# Shaping a minibinder against a *Brevibacterium casei* protein

The target was the glyoxalase/fosfomycin resistance/dioxygenase domain-containing protein from *Brevibacterium casei*.

Target sequence: MPVSPHVFISGGQCAAAFERYRDILGGDLTIALAKDAPPEARMPGAPEDSVMHAELDLGDSRIMGADDPTGTGDAMTGVALFYAAPDPEVAKRIFDVLAEGGEVQMPFAPTFWSAGFGACIDQFGVPWMIDTTQEPAPQ

Starting minibinder sequence: SVSPKEIVERGRAEVKNNPIFDDRDRKELNAILEEAYRNRDDPDIFKGIIRRLAYRIPQIYYRKQQ

This is the structural model for those sequences.
């Protein structure tokens, strides 16, 4: 198995987050709920609809997650999920949808290294860097 | 297409001319750009160094909003 990022989503929002990521990026989503696990595998006191495991399979990569059992909502720092789309119009649409309800760290725009790049924290607290595979325009 | 050398040259101009960067930021970013220039002929290493800029520059933007 390749290395896959795993995120903990606060506030019981893991299912909503991963359904949104599937709608934005595509792929095959699998969600395992607490109520569907053997009692000995469940965290004590976990809600029945708590997500124990979410997995979005993008083909050559995957994103994994679960509901945060601590409920603290601690910020994710020093990390980001990186995604590059083939052209800047597609990348901008993805960036705008991910940033909705969240926080823009760097507005999506052409940079000296990319035809379009932006950074945000989405409404679920997940940090993203959105890029394009198209090279910067010649001067 | 834009060569790695040209990317570094544009980056140096951006660091020099963008008022969001203070002198400490410019020193840090120019050091990363110099490393990128030295590795311009290795695409995988160059890409990794550019990723460091892509990580660091948004942090500078964010801190200036605080």
């Amino acid at each position: 198995m390749p290395v896959s990022p795993h995120v903990f989503i606060s506030g019981g929002q893991c299912a909503a987050a991963f359904e949104r990521y599937r709608d934005i990026l595509g792929g095959d989503l699998t969600i395992a709920l607490a109520k569907d696990a053997p009692p000995e595998a469940r965290m004590p006191g976990a809600p029945e609809d708590s997500v124990m495991h979410a997995e979005l399979d993008l083909g050559d990569s995957r994103i994994m997650g679960a509901d945060d059992p601590t409920g603290t909502g601690d910020a994710m720092t020093g990390v980001a999920l990186f995604y590059a789309a083939p052209d800047p119009e597609v990348a901008k649409r993805i960036f705008d949808v991910l940033a909705e309800g969240g926080e823009v760290q760097m507005p999506f725009a052409p940079t000296f290294w990319s035809a379009g790049f932006g950074a945000c924290i989405d409404q679920f607290g997940v940090p993203w860097m959105i890029d394009t595979t198209q090279e910067p325009a010649p001067q | 297409s834009v060569s790695p050398k040209e990317i570094v040259e544009r980056g140096r101009a951006e660091v020099k001319n963008n008022p969001i960067f203070d002198d400490r930021d410019r020193k840090e970013l120019n050091a990363i750009l110099e490393e990128a220039y030295r590795n311009r002929d290795d695409p995988d290493i160059f890409k990794g160094i550019i990723r460091r800029l892509a990580y660091r520059i948004p942090q500078i933007y964010y801190r200036k909003q605080q």

All structures came from computer models, and the effects on binding were predicted from them rather than measured.

## Helix 3 and its neighbours

The first design made two replacements in the binder's helix 3, R51K and Y55F. Arg51 had rested on the target's Phe82, and Tyr55 on its Gly78. Predicted affinity hardly changed, so the starting sequence remained the template. Lys51 found no lasting partner, while Phe55 reached the target's Phe82 and Met129, perhaps trading one contact for another.

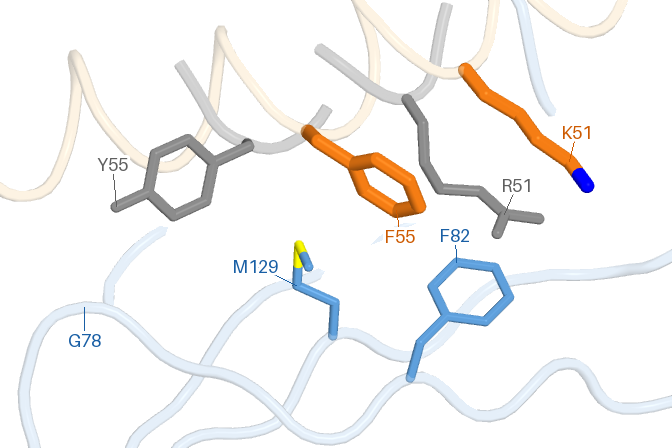
Y55F and R51K are shown with old side chains in gray, new ones in orange, and target residues Gly78, Phe82 and Met129 in blue. Dashes in these pictures mark polar contacts in a single prediction; some don't hold up in repeat predictions, and the text doesn't count them.

Farther along the helix came I57W and Y62H. Ile57 had touched the target's Met106, Phe112 and Trp113, while Tyr62 lay against its Gln105 and hydrogen-bonded to its Glu103. Predicted affinity held level, and the template stayed. Both new residues kept those partners, which may explain the tolerance, although binder Tyr61 lost touch with Met106.

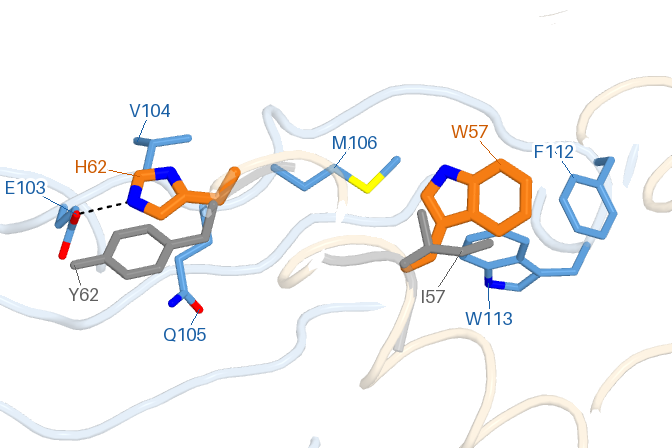
I57W and Y62H appear with the target's Glu103, Gln105, Met106, Phe112 and Trp113.

The next design combined E6D, R10M, L53A and P58V. In helix 1, Glu6 had grazed the target's Gln139, and Arg10 had touched that residue while hydrogen-bonding to the nearby Ala137 backbone. Leu53 had met the target's Phe112, and Pro58 its Met106, Phe117 and Ala119. Predicted affinity rose, and this became the template. Met10 now lay on Phe112, which Ala53 only brushed; Val58 kept Phe117, and Asp6 had no steady partner. Flexible, nonpolar methionine plausibly suited the aromatic ring, but no single replacement could be credited.

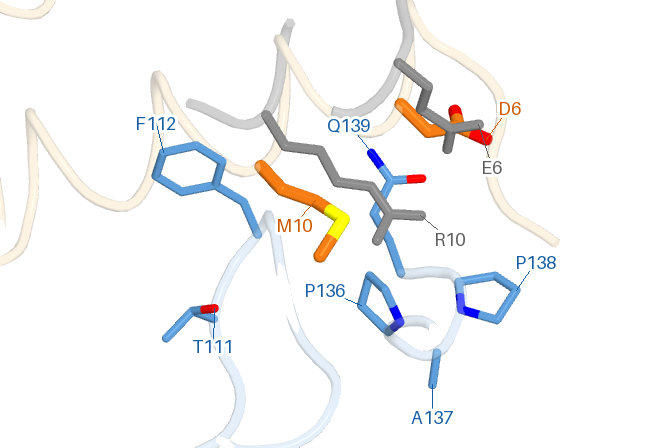
R10M and E6D are drawn near the target's Phe112, Ala137 and Gln139.

I57V and Y62I followed. Ile57 had been contacting the target's Phe112 and Trp113, and Tyr62 its Gln105 and Ala119. The pair increased predicted affinity and was carried forward. Val57 retained both rings, Ile62 retained Gln105, and binder Ala53 settled onto Phe112. Smaller side chains may have let the helix seat more comfortably.

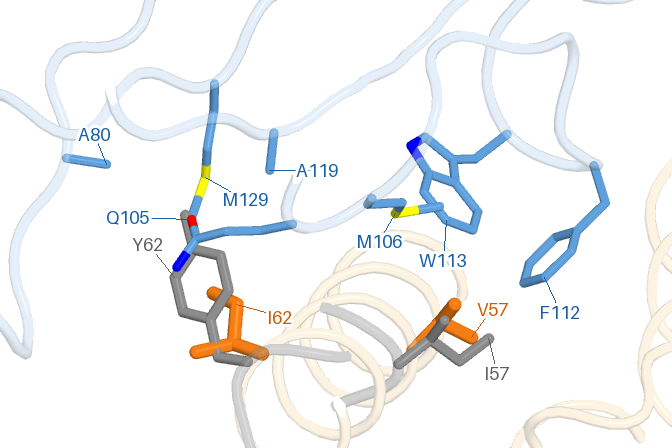
I57V and Y62I are shown among the target's Gln105, Phe112, Trp113 and Ala119.

Another design introduced E9Q, E14H, I50L and Q65R. Glu9 had no regular partner, Glu14 skimmed the target's Thr111 and Phe112, Ile50 touched its Trp113, and Gln65 its Gln105. Predicted affinity fell, and the template was kept. Gln9 stayed free, His14 and Leu50 met Phe112, and Arg65 added a hydrogen bond to the Gln105 backbone. These contacts did not readily explain the decline.

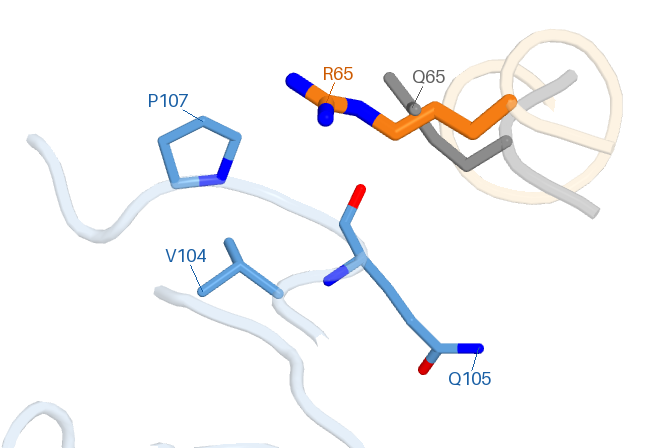
Q65R appears beside the target's Val104, Gln105 and Pro107.

## The binder's N-terminus and the target's loops

V2A alone shortened a residue in the binder's opening loop that had leaned on the target's Ala137 and Pro138. Predicted affinity increased, and Ala2 joined the template. It kept Pro138 and formed a backbone-to-backbone hydrogen bond with the target's Pro136. Removing valine's branches probably allowed the two main chains to approach.

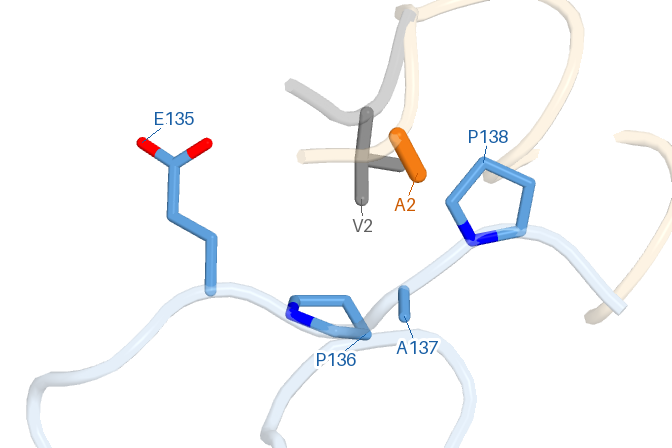
V2A is drawn alongside target residues Glu135 to Pro138.

E14Q was paired with I62V. Glu14 had lightly touched the target's Phe112, and Ile62 had rested on its Gln105. With predicted affinity decreasing, neither was retained. Gln14 contacted the target's Thr111 and Phe112 and hydrogen-bonded to the latter's backbone, while Val62 still reached Gln105. Valine's smaller surface may have cost more than the new bond supplied.

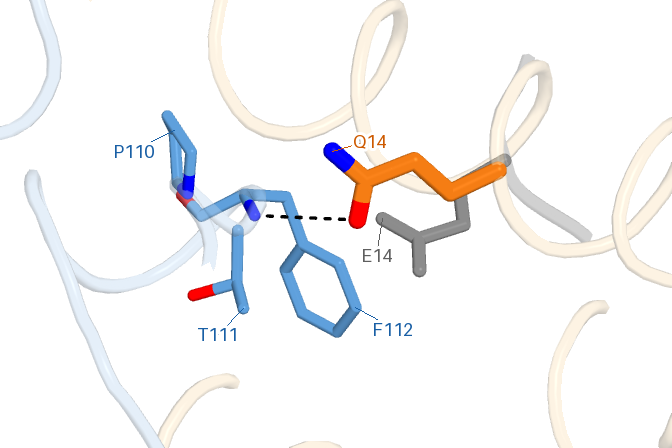
E14Q is shown with the target's Pro110, Thr111 and Phe112.

The single replacement A53E altered a helix 3 residue lying against the target's Phe112. Predicted affinity fell, so alanine stayed. Glu53 still touched the ring, but a carboxylate is costly to strip of water, and a nonpolar partner probably offered little in return.

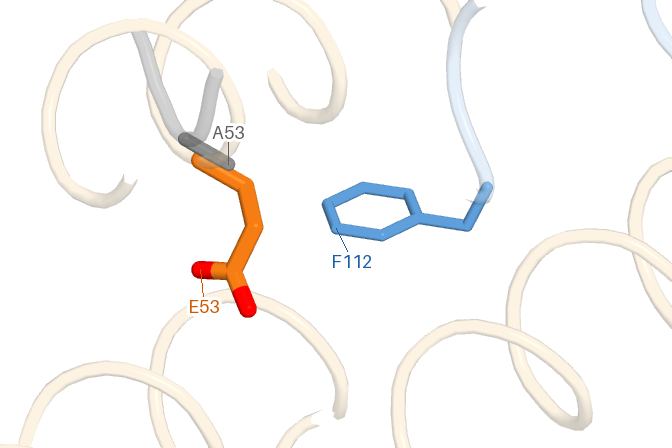
A53E appears next to the target's Phe112.

At the N-terminus, S1Y accompanied A2V. Ser1 had touched the target's Glu135, while Ala2 bonded to its Pro136 and lay on its Pro138. The result was a decrease in predicted affinity, leaving the template as it was. Tyr1 merely grazed Pro138, and Val2 returned to the target's Ala137 and Pro138 without the backbone bond, supporting the idea that position 2 needed to be small.

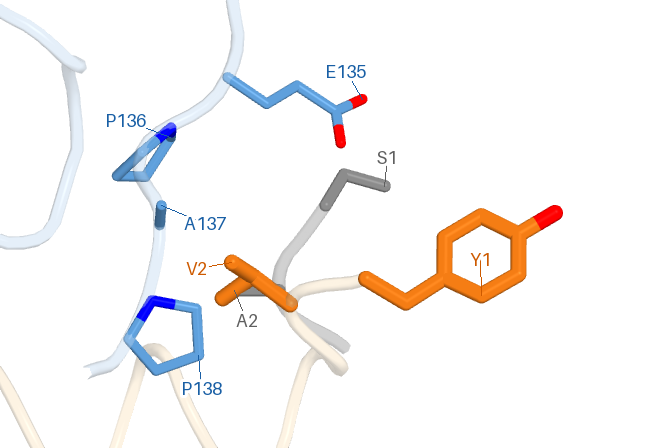
A2V and S1Y are drawn beside target residues Glu135 to Pro138.

## The target's strands and aromatic side chains

Y55W and Q65S came next in helix 3. By this stage Tyr55 had no persistent contact, while Gln65 touched the target's Gln105. Predicted affinity rose, and both entered the template. Ser65 kept Gln105, and Trp55 spread across Phe82, Phe117 and Met129 on the target's strands. The broad indole may have covered this hydrophobic patch better than smaller rings, though its effect was not separated from that of Ser65.

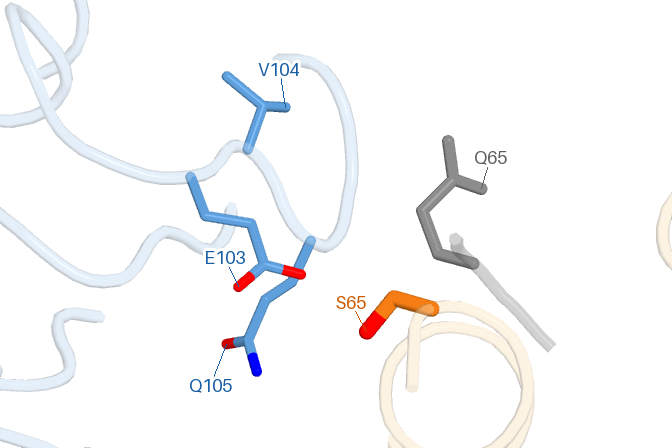
Q65S is shown near the target's Glu103, Val104 and Gln105.

One design brought together L33F, K47I, Y61Q and I62V. Leu33, in helix 2, had brushed the target's Phe112, and Lys47 its Glu135; Tyr61 had covered its Met106 and Pro107, and Ile62 its Gln105. Predicted affinity fell sharply, and the set was discarded. Phe33 met Phe112 and Val62 kept Gln105, but Ile47 had no partner and Gln61 lost Pro107. Binder Ala2 and Ile7 also lost their contacts, suggesting a disturbance across the interface.

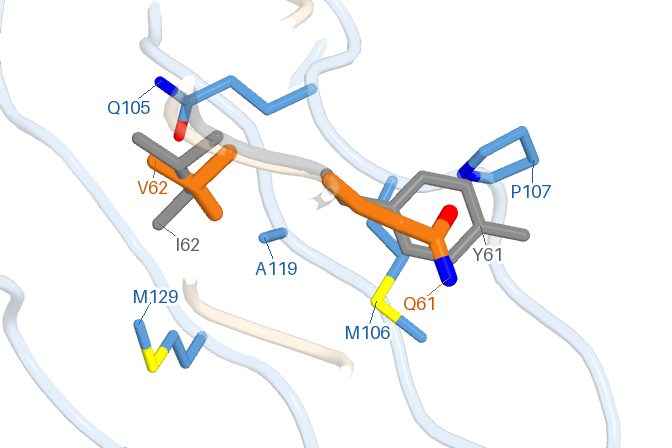
Y61Q and I62V appear with the target's Gln105, Met106 and Pro107.

I7V, A53V, A54I and W55F were then combined. Ile7 and Ala53 had touched the target's Phe112, Ala54 its Trp113, and Trp55 its hydrophobic strand patch. A large decrease in predicted affinity left the template unchanged. Val7, Val53 and Ile54 kept their partners, but Phe55 lost the patch, binder Val57 left Phe112, and binder Ala2 came away. Extra bulk at the two alanine positions may have held helix 3 off the surface.

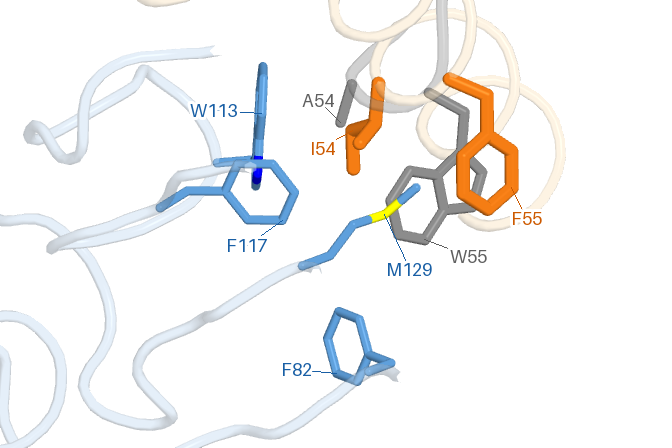
W55F and A54I are drawn among the target's Phe82, Trp113, Phe117 and Met129.

L33E by itself changed the leucine that only skimmed the target's Phe112. Predicted affinity decreased, and leucine was retained. Glu33 made no stable target contact, while binder Ile50 gained one with Phe112. Since little direct contact was lost, leucine may have mattered mainly for packing the binder's own helices.

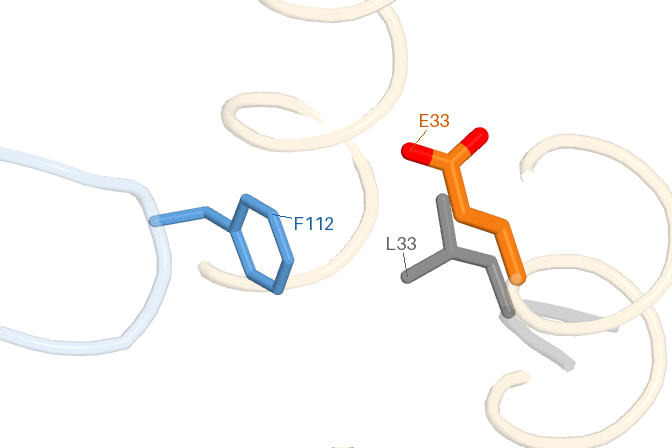
L33E is shown with the target's Phe112.

E14D was tried with A54I. Glu14 had glanced off the target's Thr111 and Phe112, and Ala54 had sat against its Trp113. Predicted affinity fell steeply, so neither was adopted. Asp14 only grazed Phe112 and Ile54 touched both rings, while binder Ala2 and Ile7 lost their holds. Crowding at position 54 was again a plausible cause, although A54I was never tested alone.

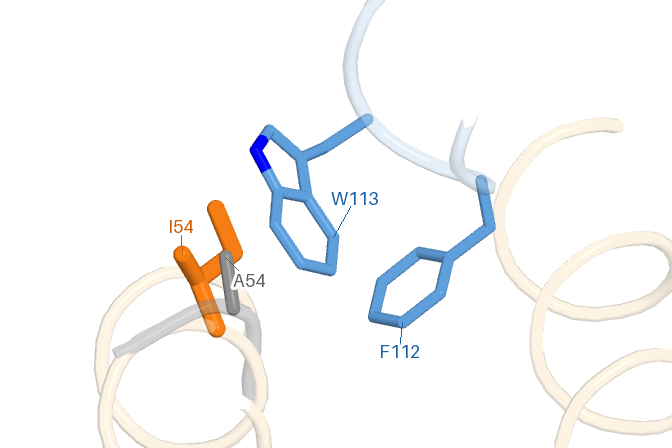
A54I appears beside the target's Phe112 and Trp113.

Two threonines were introduced by S1T and V57T. Ser1 had been in faint contact with the target's Glu135, Pro136 and Pro138, and Val57 had lain on its Phe112 and Trp113. Predicted affinity stayed about the same, and the template stood. Thr1 rested on Glu135 and Thr57 kept only Trp113; binder Trp55 and Val58 lost the target's Phe82 and Met129, respectively. Threonine's resemblance to valine in shape may have softened the change.

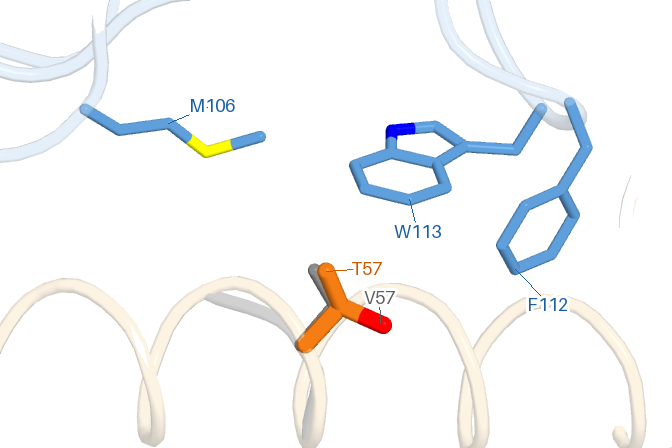
V57T is drawn near the target's Met106, Phe112 and Trp113.

A further design carried I7V, L33A, W55F and Y61K. Ile7 and, marginally, Leu33 had touched the target's Phe112; Trp55 had covered its strand patch, and Tyr61 its Met106 and Pro107. Predicted affinity decreased greatly, and the design was set aside. The binder could not be placed reliably on the target, so no new contacts could be described. Trimming several hydrophobic side chains together may have weakened both fold and interface.

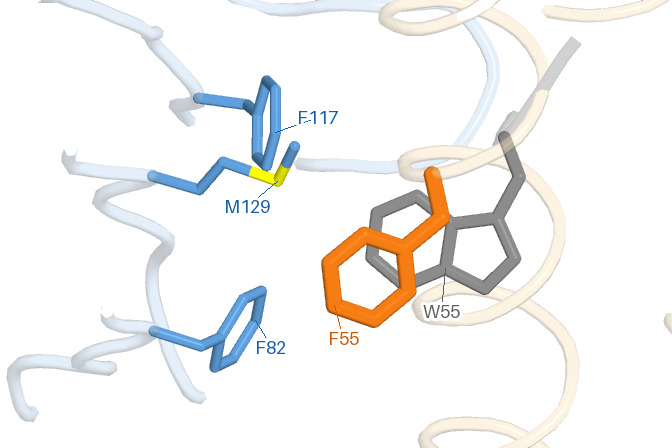
W55F is shown with the target's Phe82, Phe117 and Met129.

## The edges of the interface

S1D and I50F replaced the serine loosely adjoining the target's Glu135, Pro136 and Pro138 and the isoleucine resting on its Trp113. There was a steep fall in predicted affinity, and the template remained. Asp1 had no steady partner, and Phe50 touched the target's Phe112 and Trp113, but binder Ala2 lost its hydrogen bond and binder Ile7 left Phe112. Repulsion from Glu135 or crowding by the new ring could have contributed.

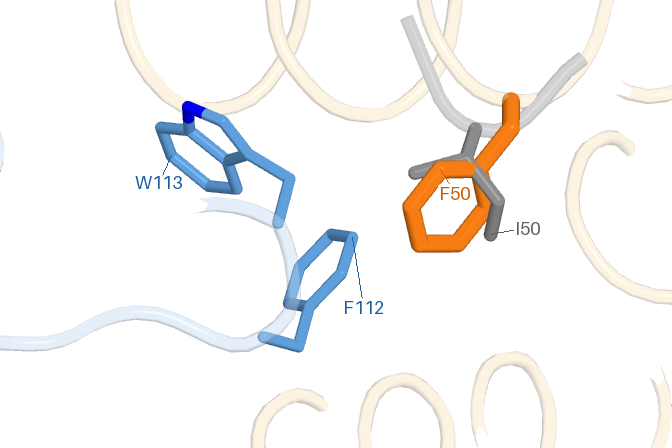
I50F appears next to the target's Phe112 and Trp113.

I45V and K64A changed two helix 3 residues that had no sustained contact with the target. Predicted affinity rose, and both were kept. Neither new residue engaged the target, so the contacts offered no explanation; an effect on the binder's own fold was possible.

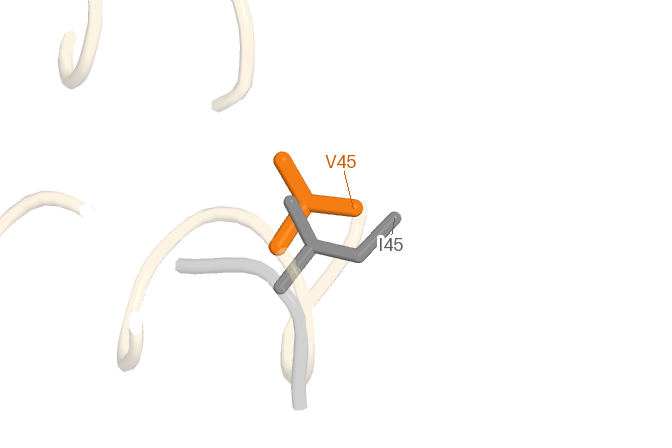
I45V is shown with no target residue near enough to draw.

## The whole interface

That last design was the best overall, with a confidently modelled interface and a predicted affinity far above that of the start.

Final sequence: SASPKDIVEMGRAEVKNNPIFDDRDRKELNAILEEAYRNRDDPDVFKGIIRRAAWRVVQIYIRASQ

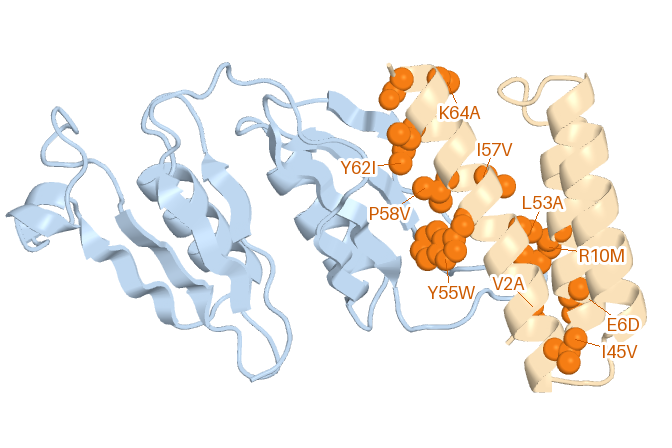
The final complex has the target in pale blue, the binder in pale orange, and side chains that differ from the start as orange spheres.

The predictions favored compact nonpolar side chains around the target's Phe112 and Trp113, supplied by binder Ile7, Met10, Ala53, Ala54 and Val57. On the strands, they favored a broad aromatic at binder position 55 against the target's Phe117, with binder Val58 bridging Trp113, Phe117 and Met129. Binder Tyr61 covered the target's Met106 and Pro107, while Ile62 and Ser65 met its Gln105. A small residue at binder position 2 suited backbone bonding to the target's Pro136.

The clearest things to avoid in the binder were glutamate at 33 or 53 and valine at 2. Added bulk at 54, shortening Ile7 or Ile62, and replacing Glu14, Ile50, Trp55 or Tyr61 were also disfavored, though only tested alongside other replacements. Preserving the existing fit generally served predicted affinity better than adding a side-chain hydrogen bond at its margin.